Client: The target is an actinomycete substrate-binding protein of the tripartite tricarboxylate transporter family. Its site consists mostly of loops and helices, rich in glycine, serine and threonine.

Target sequence: MNGDGVPNSTQVVVHTGPGGGSDVFARQVTKLMQTDGVISDAWPVRNQTEGSSIGAMSYLKSRKGKVDTIAAVTPTWLVTPLTLQGSAVSITDLQPIAALLVEPEVIAVRADSGYNTIKDFIADAKSKPDQLVQVGGSITATDSLTGKALQAKTGAQWKYLSFSDSAQRIGALLRNDAQMMIGASTDFVDQVKLGAIKVLATVDDRPVATFPKLTSMKAQGLDVGPLPEEFRGFVGPPDMPKEAVDYYQGVFEKLVHAPGWDDFVDENGSVTNFLGPDEFGPFLEKQNESLKVLVDSIGLGQE

Starting 68-residue minibinder: MKYESGKTISKRELRQAVKDIAADYGVPAVAADIFRDDDGRPYAVVYEDNPLSDDAMVFVIYYLSDEE

This is the structural model for those sequences.
């Protein structure tokens, strides 16, 4: 068993530092797996922060053929290499293991904005080119890309204000330094409860448990085509032995059926979307193709 | 100074680019880390130094010459 490609130990690579999104995710998942008896010992997390996602991808690629190393993967691992000419790493170099969940995004505005639909915001933005502001993360993050796709589809033009911390983004929205924000539903729960922020739409068609009556942009008549999904999953090094891939698939499949999984997903505003390697591979290829078209079409490629 | 990936620059030029990018984007911290491609060529990734962010921006990739 130990000499046939099945791992005796596991480390989980994440591209953020301690307390970052991927770090928290990896630690929560390994803790849940240990608590529910899916694994006997928690897997140590390795923070590989150099070069944003590039360092973690490069490290994982250097582990070619190894069975003891996997990485938490996010859309950033696809987008960052696509925005850079001559990137030495690509998601297609890595071994798909499993997708576990998606984190649906919602579109939010101040409650006192006068907007009741995403189309209200779009109409105002068209009347005031380059005056309204969307706040969010990196210009290559999914919230920014969704905003750029909306602008391309509708002809509206607005500015983008970037903060790396969601509390700063919420603050900017509350101060009216920005008029719109796209983000995880859990970012807005407290301010919606207080009546300071309202949500206008979900970005994709998935229901959001946090806001169960909220309809999608598409249901509201605004279809911008394929967008990056906020997925979380795991990949391995190139040439990971099939027996090791099968082992990890089995571990993660048990995890998403474990007693604590639904509470974990609900608490994080996520939706279960389990894909084993045979489904996750094509998913990643499709995401990568769609993201390449989007990046090229909105001018985020190397210029 | 334009930030076009794929150019080859010196290490001195890299240090200047880090400063220029930090000023141009108005970010408090920019880092550059050096990697090697499949052919062993060194390249620097210049990025927003925010280790807590899942989506820290990568501004540019430069190849490095042997020149200091």
């Amino acid at each position: 068993m130990n000499g046939d490609g099945v791992p005796n130990s596991t480390q989980v690579v994440v591209h953020t530092g301690p307390g970052g999104g991927s770090d928290v995710f990896a630690r929560q998942v390994t803790k849940l797996m240990q608590t529910d008896g899916v694994i006997s010992d928690a897997w140590p997390v390795r923070n590989q922060t150099e070069g944003s996602s590039i360092g973690a991808m490069s490290y994982l690629k250097s582990r070619k053929g190894k069975v003891d190393t996997i990485a938490a993967v996010t859309p950033t691992w696809l987008v960052t290499p696509l925005t850079l000419q001559g990137s030495a790493v690509s998601i297609t170099d890595l071994q798909p293991i499993a997708a576990l969940l998606v984190e649906p995004e919602v579109i939010a505005v101040r409650a006192d904005s006068g907007y009741n639909t995403i189309k209200d915001f779009i109409a105002d933005a068209k009347s005031k080119p380059d005056q309204l502001v969307q706040v969010g993360g990196s210009i290559t993050a999914t919230d920014s890309l969704t905003g750029k796709a909306l602008q391309a589809k509708t002809g509206a033009q607005w500015k983008y204000l970037s903060f790396s911390d969601s509390a700063q983004r919420i603050g900017a929205l509350l101060r009216n330094d920005a008029q719109m924000m796209i983000g995880a539903s859990t970012d807005f729960v407290d301010q919606v409860k207080l009546g300071a922020i309202k949500v206008l739409a979900t970005v994709d068609d998935r229901p959001v448990a946090t806001f169960p009556k909220l309809t999608s942009m598409k249901a509201q008549g605004l279809d911008v085509g394929p967008l990056p999904e906020e997925f979380r999953g795991f990949v391995g090094p190139p040439d990971m032995p099939k027996e090791a891939v099968d082992y990890y698939q089995g571990v993660f499949e048990k995890l998403v059926h474990a007693p604590g999984w639904d509470d974990f997903v609900d608490e994080n505003g996520s939706v279960t979307n389990f894909l084993g390697p045979d489904e996750f591979g094509p998913f990643l290829e499709k995401q990568n193709e769609s993201l390449k078209v989007l990046v090229d079409s909105i001018g985020l490629g190397q210029e | 100074m334009k930030y076009e990936s794929g150019k080859t620059i010196s290490k001195r030029e890299l240090r200047q680019a880090v400063k220029d990018i930090a000023a141009d984007y108005g970010v408090p911290a920019v880092a550059a880390d050096i990697f090697r491609d499949d052919d062993g060529r060194p390249y620097a990734v210049v990025y927003e130094d925010n280790p807590l962010s899942d989506d820290a921006m990568v501004f540019v990739i430069y190849y490095l010459s042997d020149e200091e």

Consultant: All structures and outcomes here are model predictions, untested by experiment. The binder lays strand residues Phe35, Val45 and Tyr47 against the target around Gly51. A binder loop carries Asp54, which pairs with target Arg232, and Asp55, which hydrogen-bonds to target Ser138. Each design is built on and compared with the best so far, called the template.

Client: Is the design with Ala56Leu and Phe59Tyr a weaker or stronger partner for the target?

Consultant: Far weaker, the prediction says. Leu56 rests against target Ser52 but lacks alanine's backbone hydrogen bond to it, and Tyr59 finds no lasting contact. Binder Pro51 and Asp54 also lose backbone hydrogen bonds. Leucine may crowd the loop, though either swap could be responsible.

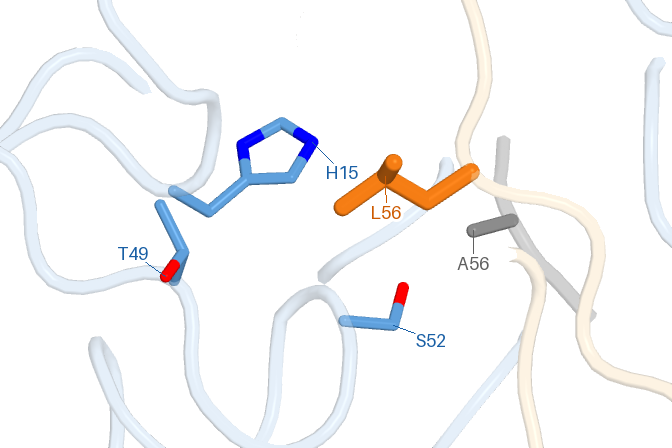
Ala56Leu, with the old side chain gray, the new one orange, and target His15, Thr49 and Ser52 blue. Dashes in these pictures mark polar contacts in a single prediction; a bond that most other predictions lack is treated as absent in the text.

Client: Does Met57Leu raise, lower or preserve binding?

Consultant: It lowers predicted binding. This loop residue still lies against target Ile139 and now reaches Thr140 too, so the contacts don't explain the drop.

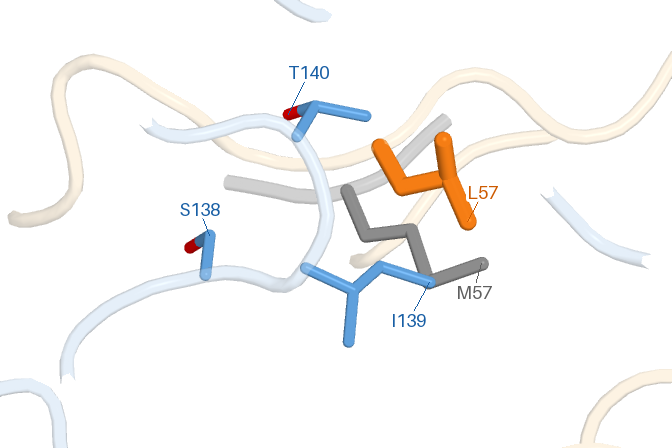
Met57Leu beside target Ser138, Ile139 and Thr140.

Client: Would Ile61Val bind better or worse than the template?

Consultant: Neither; it is modelled as about the same. Both side chains reach target Leu84 from the third strand, so the extra methyl group seems dispensable. The template keeps isoleucine.

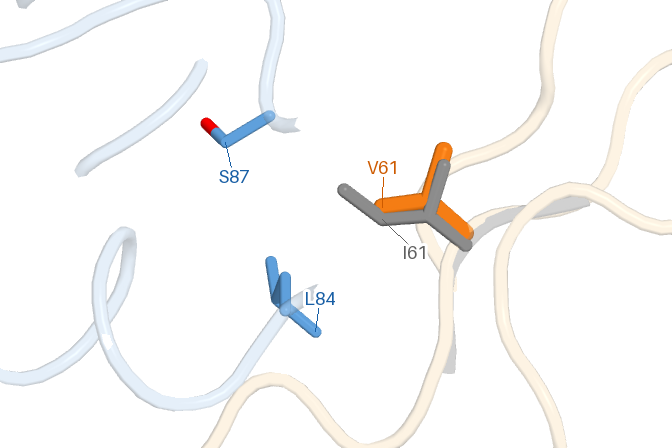
Ile61Val beside target Leu84 and Ser87.

Client: What are Tyr47Arg and Glu48Asn likely to do to binding?

Consultant: They are predicted to diminish it greatly, leaving no reliable bound arrangement. In the template, Tyr47 covers target Glu50, Gly51 and Ser52 and hydrogen-bonds to the Gly51 backbone, while binder Glu48 only grazes target Ser164. Losing a flat ring over glycine is the likelier cause, but neither swap appears alone.

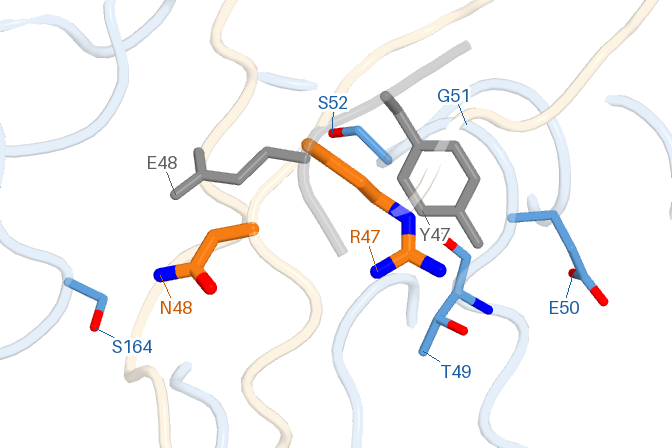
Tyr47Arg and Glu48Asn with target Glu50, Gly51, Ser52 and Ser164.

Client: What happens to binding with Phe35Trp and Asp37Glu?

Consultant: It is expected to fall sharply. On the first strand, Trp35 keeps target Glu50, Ile54 and Gly55 but loses Gly51, and either acid at 37 just brushes target Ala88. The larger ring may fit poorly, though these small contact changes hardly explain such a loss.

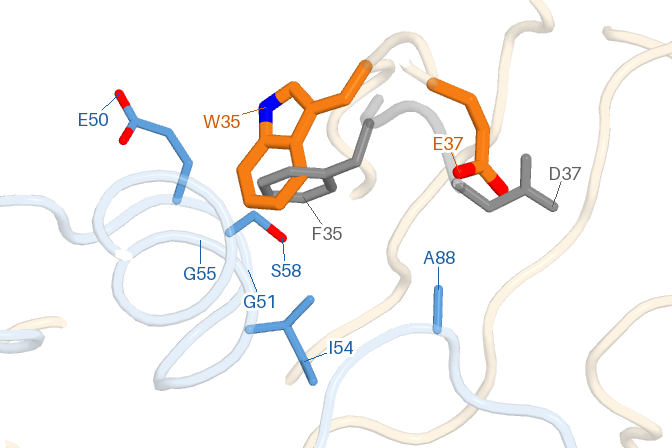
Phe35Trp and Asp37Glu with target Glu50, Gly51, Ile54, Gly55 and Ala88.

Client: Do Ser5Asn and Asp54Ile make a weaker or stronger partner?

Consultant: A far weaker one in the model, with no dependable placement. Binder Ser5 is peripheral, but Asp54 pairs with target Arg232 and hydrogen-bonds to both the side chain and backbone of Ser22. Isoleucine's hydrocarbon side chain can do none of that, which probably matters most.

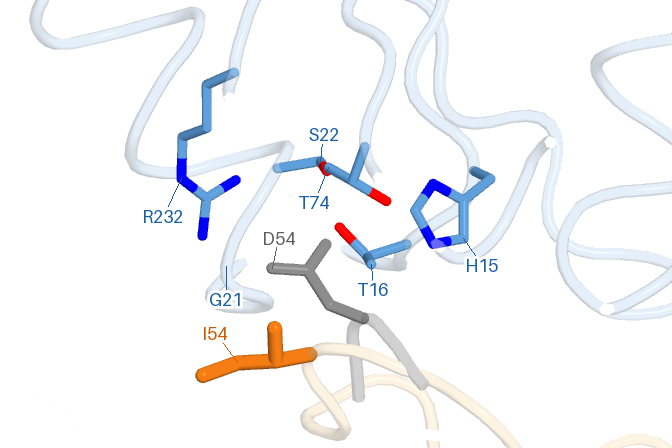
Asp54Ile with target His15, Gly21, Ser22 and Arg232.

Client: Tell me whether Ser5Tyr with Asp54Gln raises, lowers or preserves binding.

Consultant: It lowers computed binding. The binder shifts, and Tyr5 settles against target Thr83, Ile139, Thr140 and Leu300. Gln54 makes a backbone hydrogen bond with target Gly21 but gives up Ser22 and Arg232. The added packing apparently cannot replace the carboxylate.

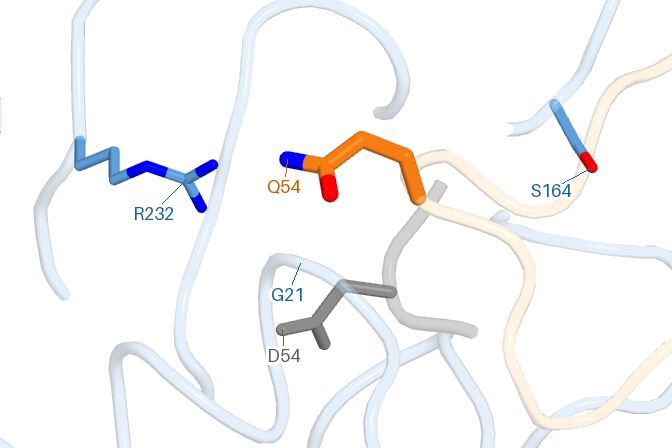
Asp54Gln with target Gly21, Ser164 and Arg232, the old binder overlaid on the new pose.

Client: Would the design with Leu52Gly and Met57Pro bind better or worse?

Consultant: Worse than the template, by prediction. Gly52 loses leucine's contact with target Gly19 and Gly20, and Pro57 meets target Ser138 instead of Ile139. The binder moves, losing hydrogen bonds to target Gly17 and His15. Glycine loosens a backbone and proline restricts it, so either could reshape the loop.

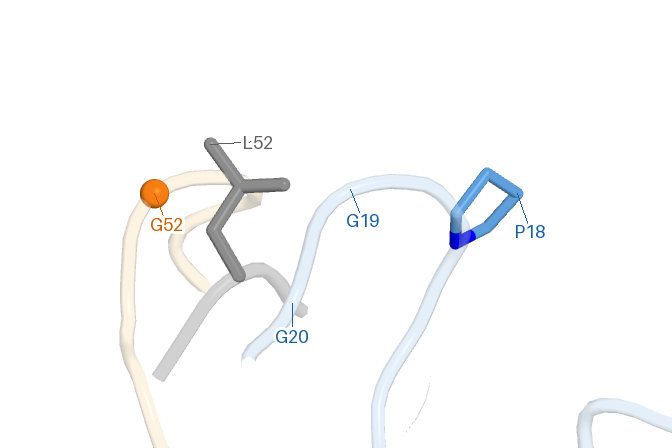
Leu52Gly beside target Pro18, Gly19 and Gly20.

Client: What is Glu4Asn with Asp54Tyr likely to do?

Consultant: Greatly diminish predicted binding, with no trustworthy pose. Binder Glu4 has no stable contact to lose, so suspicion falls on the bulky, neutral ring replacing the small acid at target Ser22 and Arg232.

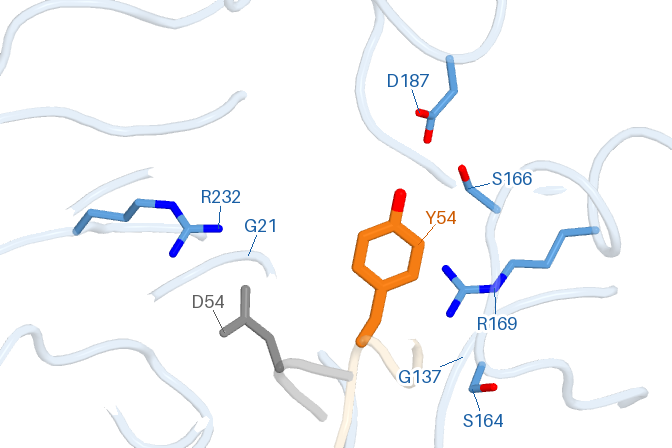
Asp54Tyr overlaid on the earlier design's pose, with target Gly21, Ser164 and Arg232.

Client: What happens to binding with Val58Tyr?

Consultant: It goes down in the model. This loop valine sits against target Thr80 and Leu84. Tyrosine trades Leu84 for Thr83 and adds a backbone hydrogen bond to target Ser138. A compact hydrophobic group may suit this patch better.

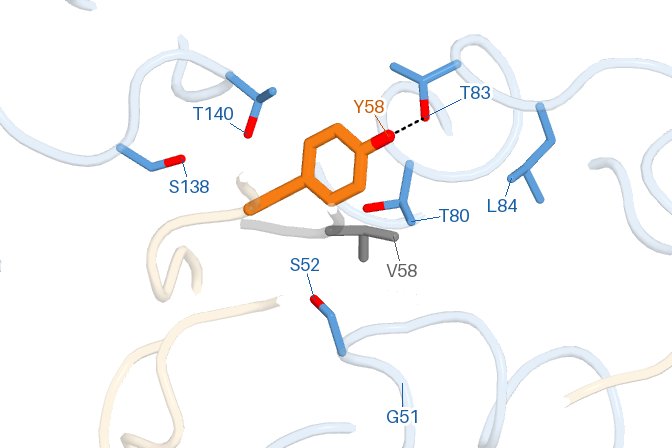
Val58Tyr with target Thr80, Thr83, Leu84 and Ser138.

Client: Is the Pro51Ala design a weaker or stronger partner?

Consultant: Apparently neither, going by the prediction. Alanine keeps the backbone hydrogen bond with target Gly17 and adds contact with Thr49. The proline ring seems unnecessary for this loop, but the swap isn't carried forward.

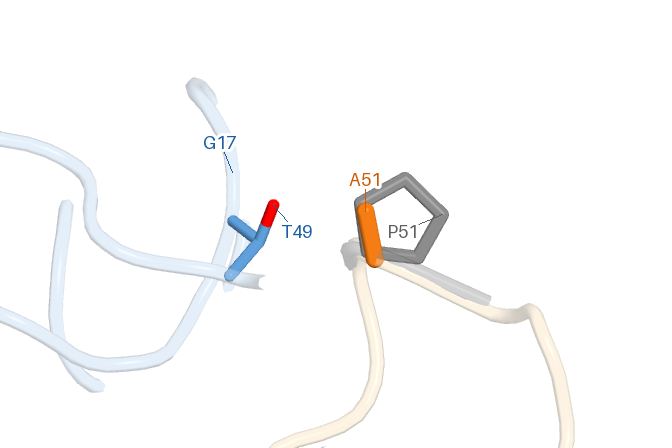
Pro51Ala beside target Gly17 and Thr49.

Client: Do Asp38His and Tyr43Phe raise, lower or preserve binding?

Consultant: They lower modelled binding. His38 loses the loop's salt bridge to target Lys61, Phe43 loses the second strand's contact with target Ala88, and the binder shifts. Either the missing charge or the missing hydroxyl could matter.

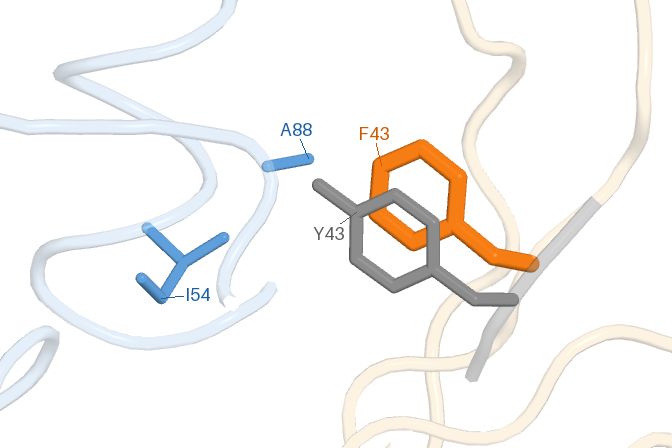
Tyr43Phe with target Ile54 and Ala88.

Client: Would the design with Asp38Arg and Asp55Glu bind better or worse?

Consultant: Worse than the template, as computed. Arg38 gains a salt bridge to target Asp93 and hydrogen bonds to Gly86 and Ser87, but puts positive charge beside target Lys61. Glu55 loses the hydrogen bonds to target Ser138 and lies near Glu230 as well as Asp143. Repulsion and lost bonds plausibly outweigh the gains.

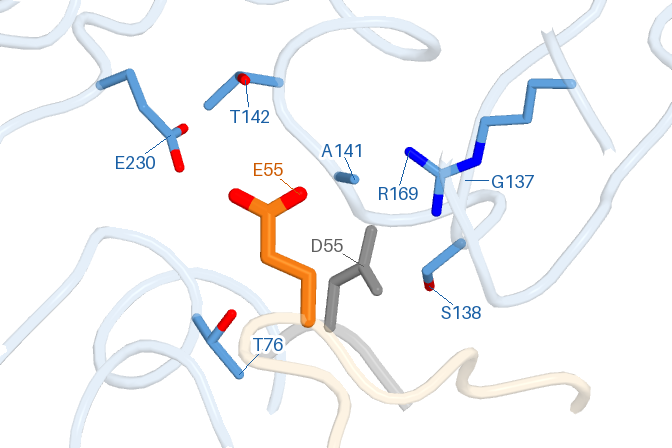
Asp55Glu with target Ser138, Ala141 and Glu230.

Client: What's Pro51Thr likely to do to binding?

Consultant: Enhance it, the model suggests, and this design becomes the template. Threonine keeps the backbone bond with target Gly17 and adds contact with Thr49. Alanine does both without benefit, so the contacts alone don't explain it; perhaps threonine fills the space better.

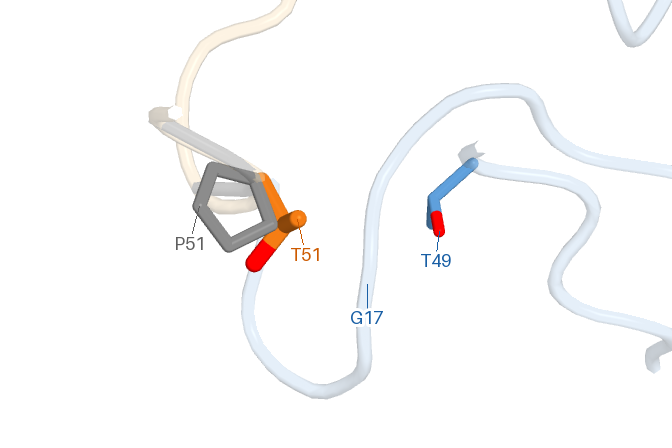
Pro51Thr beside target Gly17 and Thr49.

Client: What happens to binding with Phe35Leu and Leu52Lys?

Consultant: It is predicted to go up, and both swaps join the template. Leu35 meets target Ile54 and Gly55, where the template's ring meets Glu50, Gly51 and Gly55. Lys52 gives up packing on target Gly19 and only skims that loop. Binder Tyr47 loses target Glu50 and its hydrogen bond to Gly51, and binder Ile61 loses target Leu84. Leucine may fit the helix better, but the contacts don't clearly explain the gain or single out either swap.

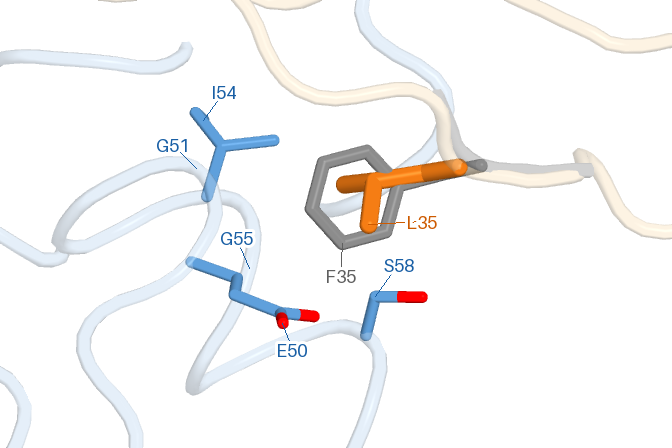
Phe35Leu with target Glu50, Gly51, Ile54, Gly55 and Ser58.

Client: Do Asp33Lys and Val45Ala make a weaker or stronger partner?

Consultant: Stronger, by prediction, and both are kept. On the first strand, Asp33 hydrogen-bonds to the target's Gly51 backbone but sits against Glu50, another acid. Lys33 trades that bond for a salt bridge with Glu50. Ala45 largely withdraws from target Gly51 and Ile54, while binder Met1 gains target Thr83, Gly299 and Leu300. Charge pairing is an appealing explanation, though the smaller alanine may also help.

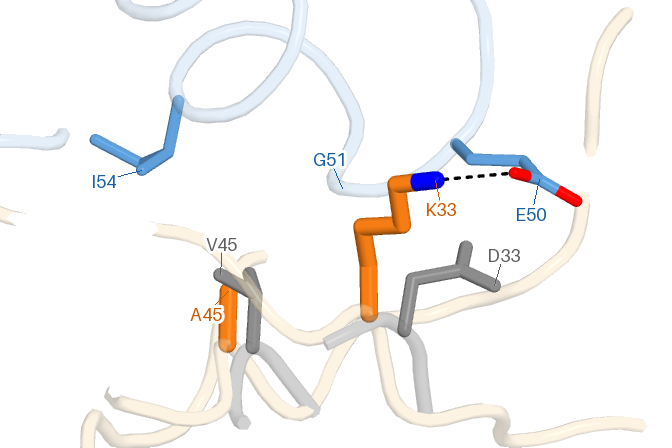
Asp33Lys and Val45Ala with target Glu50, Gly51 and Ile54.

Client: Which design is best overall?

Consultant: The one carrying Asp33Lys, Phe35Leu, Val45Ala, Pro51Thr and Leu52Lys. It is predicted to bind far better than the start, with a confidently modelled interface.

Its sequence: MKYESGKTISKRELRQAVKDIAADYGVPAVAAKILRDDDGRPYAAVYEDNTKSDDAMVFVIYYLSDEE

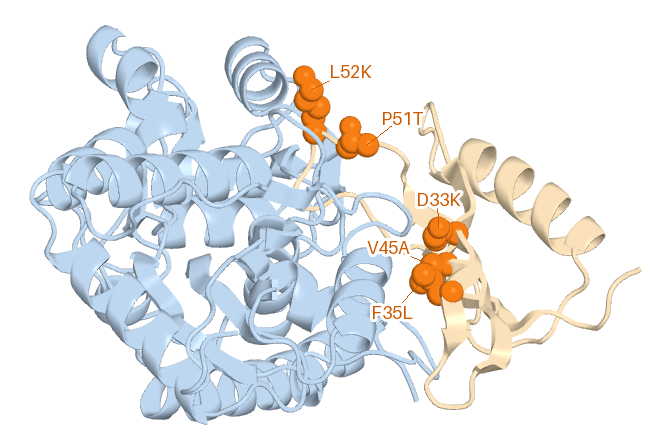
The whole final complex, with the target pale blue, the binder pale orange and side chains changed from the start as orange spheres.

Client: What does this target want from a binder?

Consultant: The predictions favor a loop with two short acids: Asp54 for target Ser22 and Arg232, and Asp55 for target Ser138. Around them, they favor binder Thr51 against target Thr49, a small Ala56 at target Ser52, Met57 on target Ile139, and a compact Val58 on target Thr80 and Leu84.

On the strands, they favor an aromatic Tyr47 over target Gly51, a positive Lys33 facing target Glu50, and a medium-sized Leu35 on target Ile54, with binder Ala45 and loop residue Lys52 accompanying those gains. At the edge, they retain Asp38 opposite target Lys61 and Tyr43 on target Ala88.

They disfavor neutral replacements at binder position 54, extra bulk at 35, 56 or 58, glycine at 52 with proline at 57, and new like-charge pairings. Many of these preferences come from paired swaps, so each position's share remains an inference.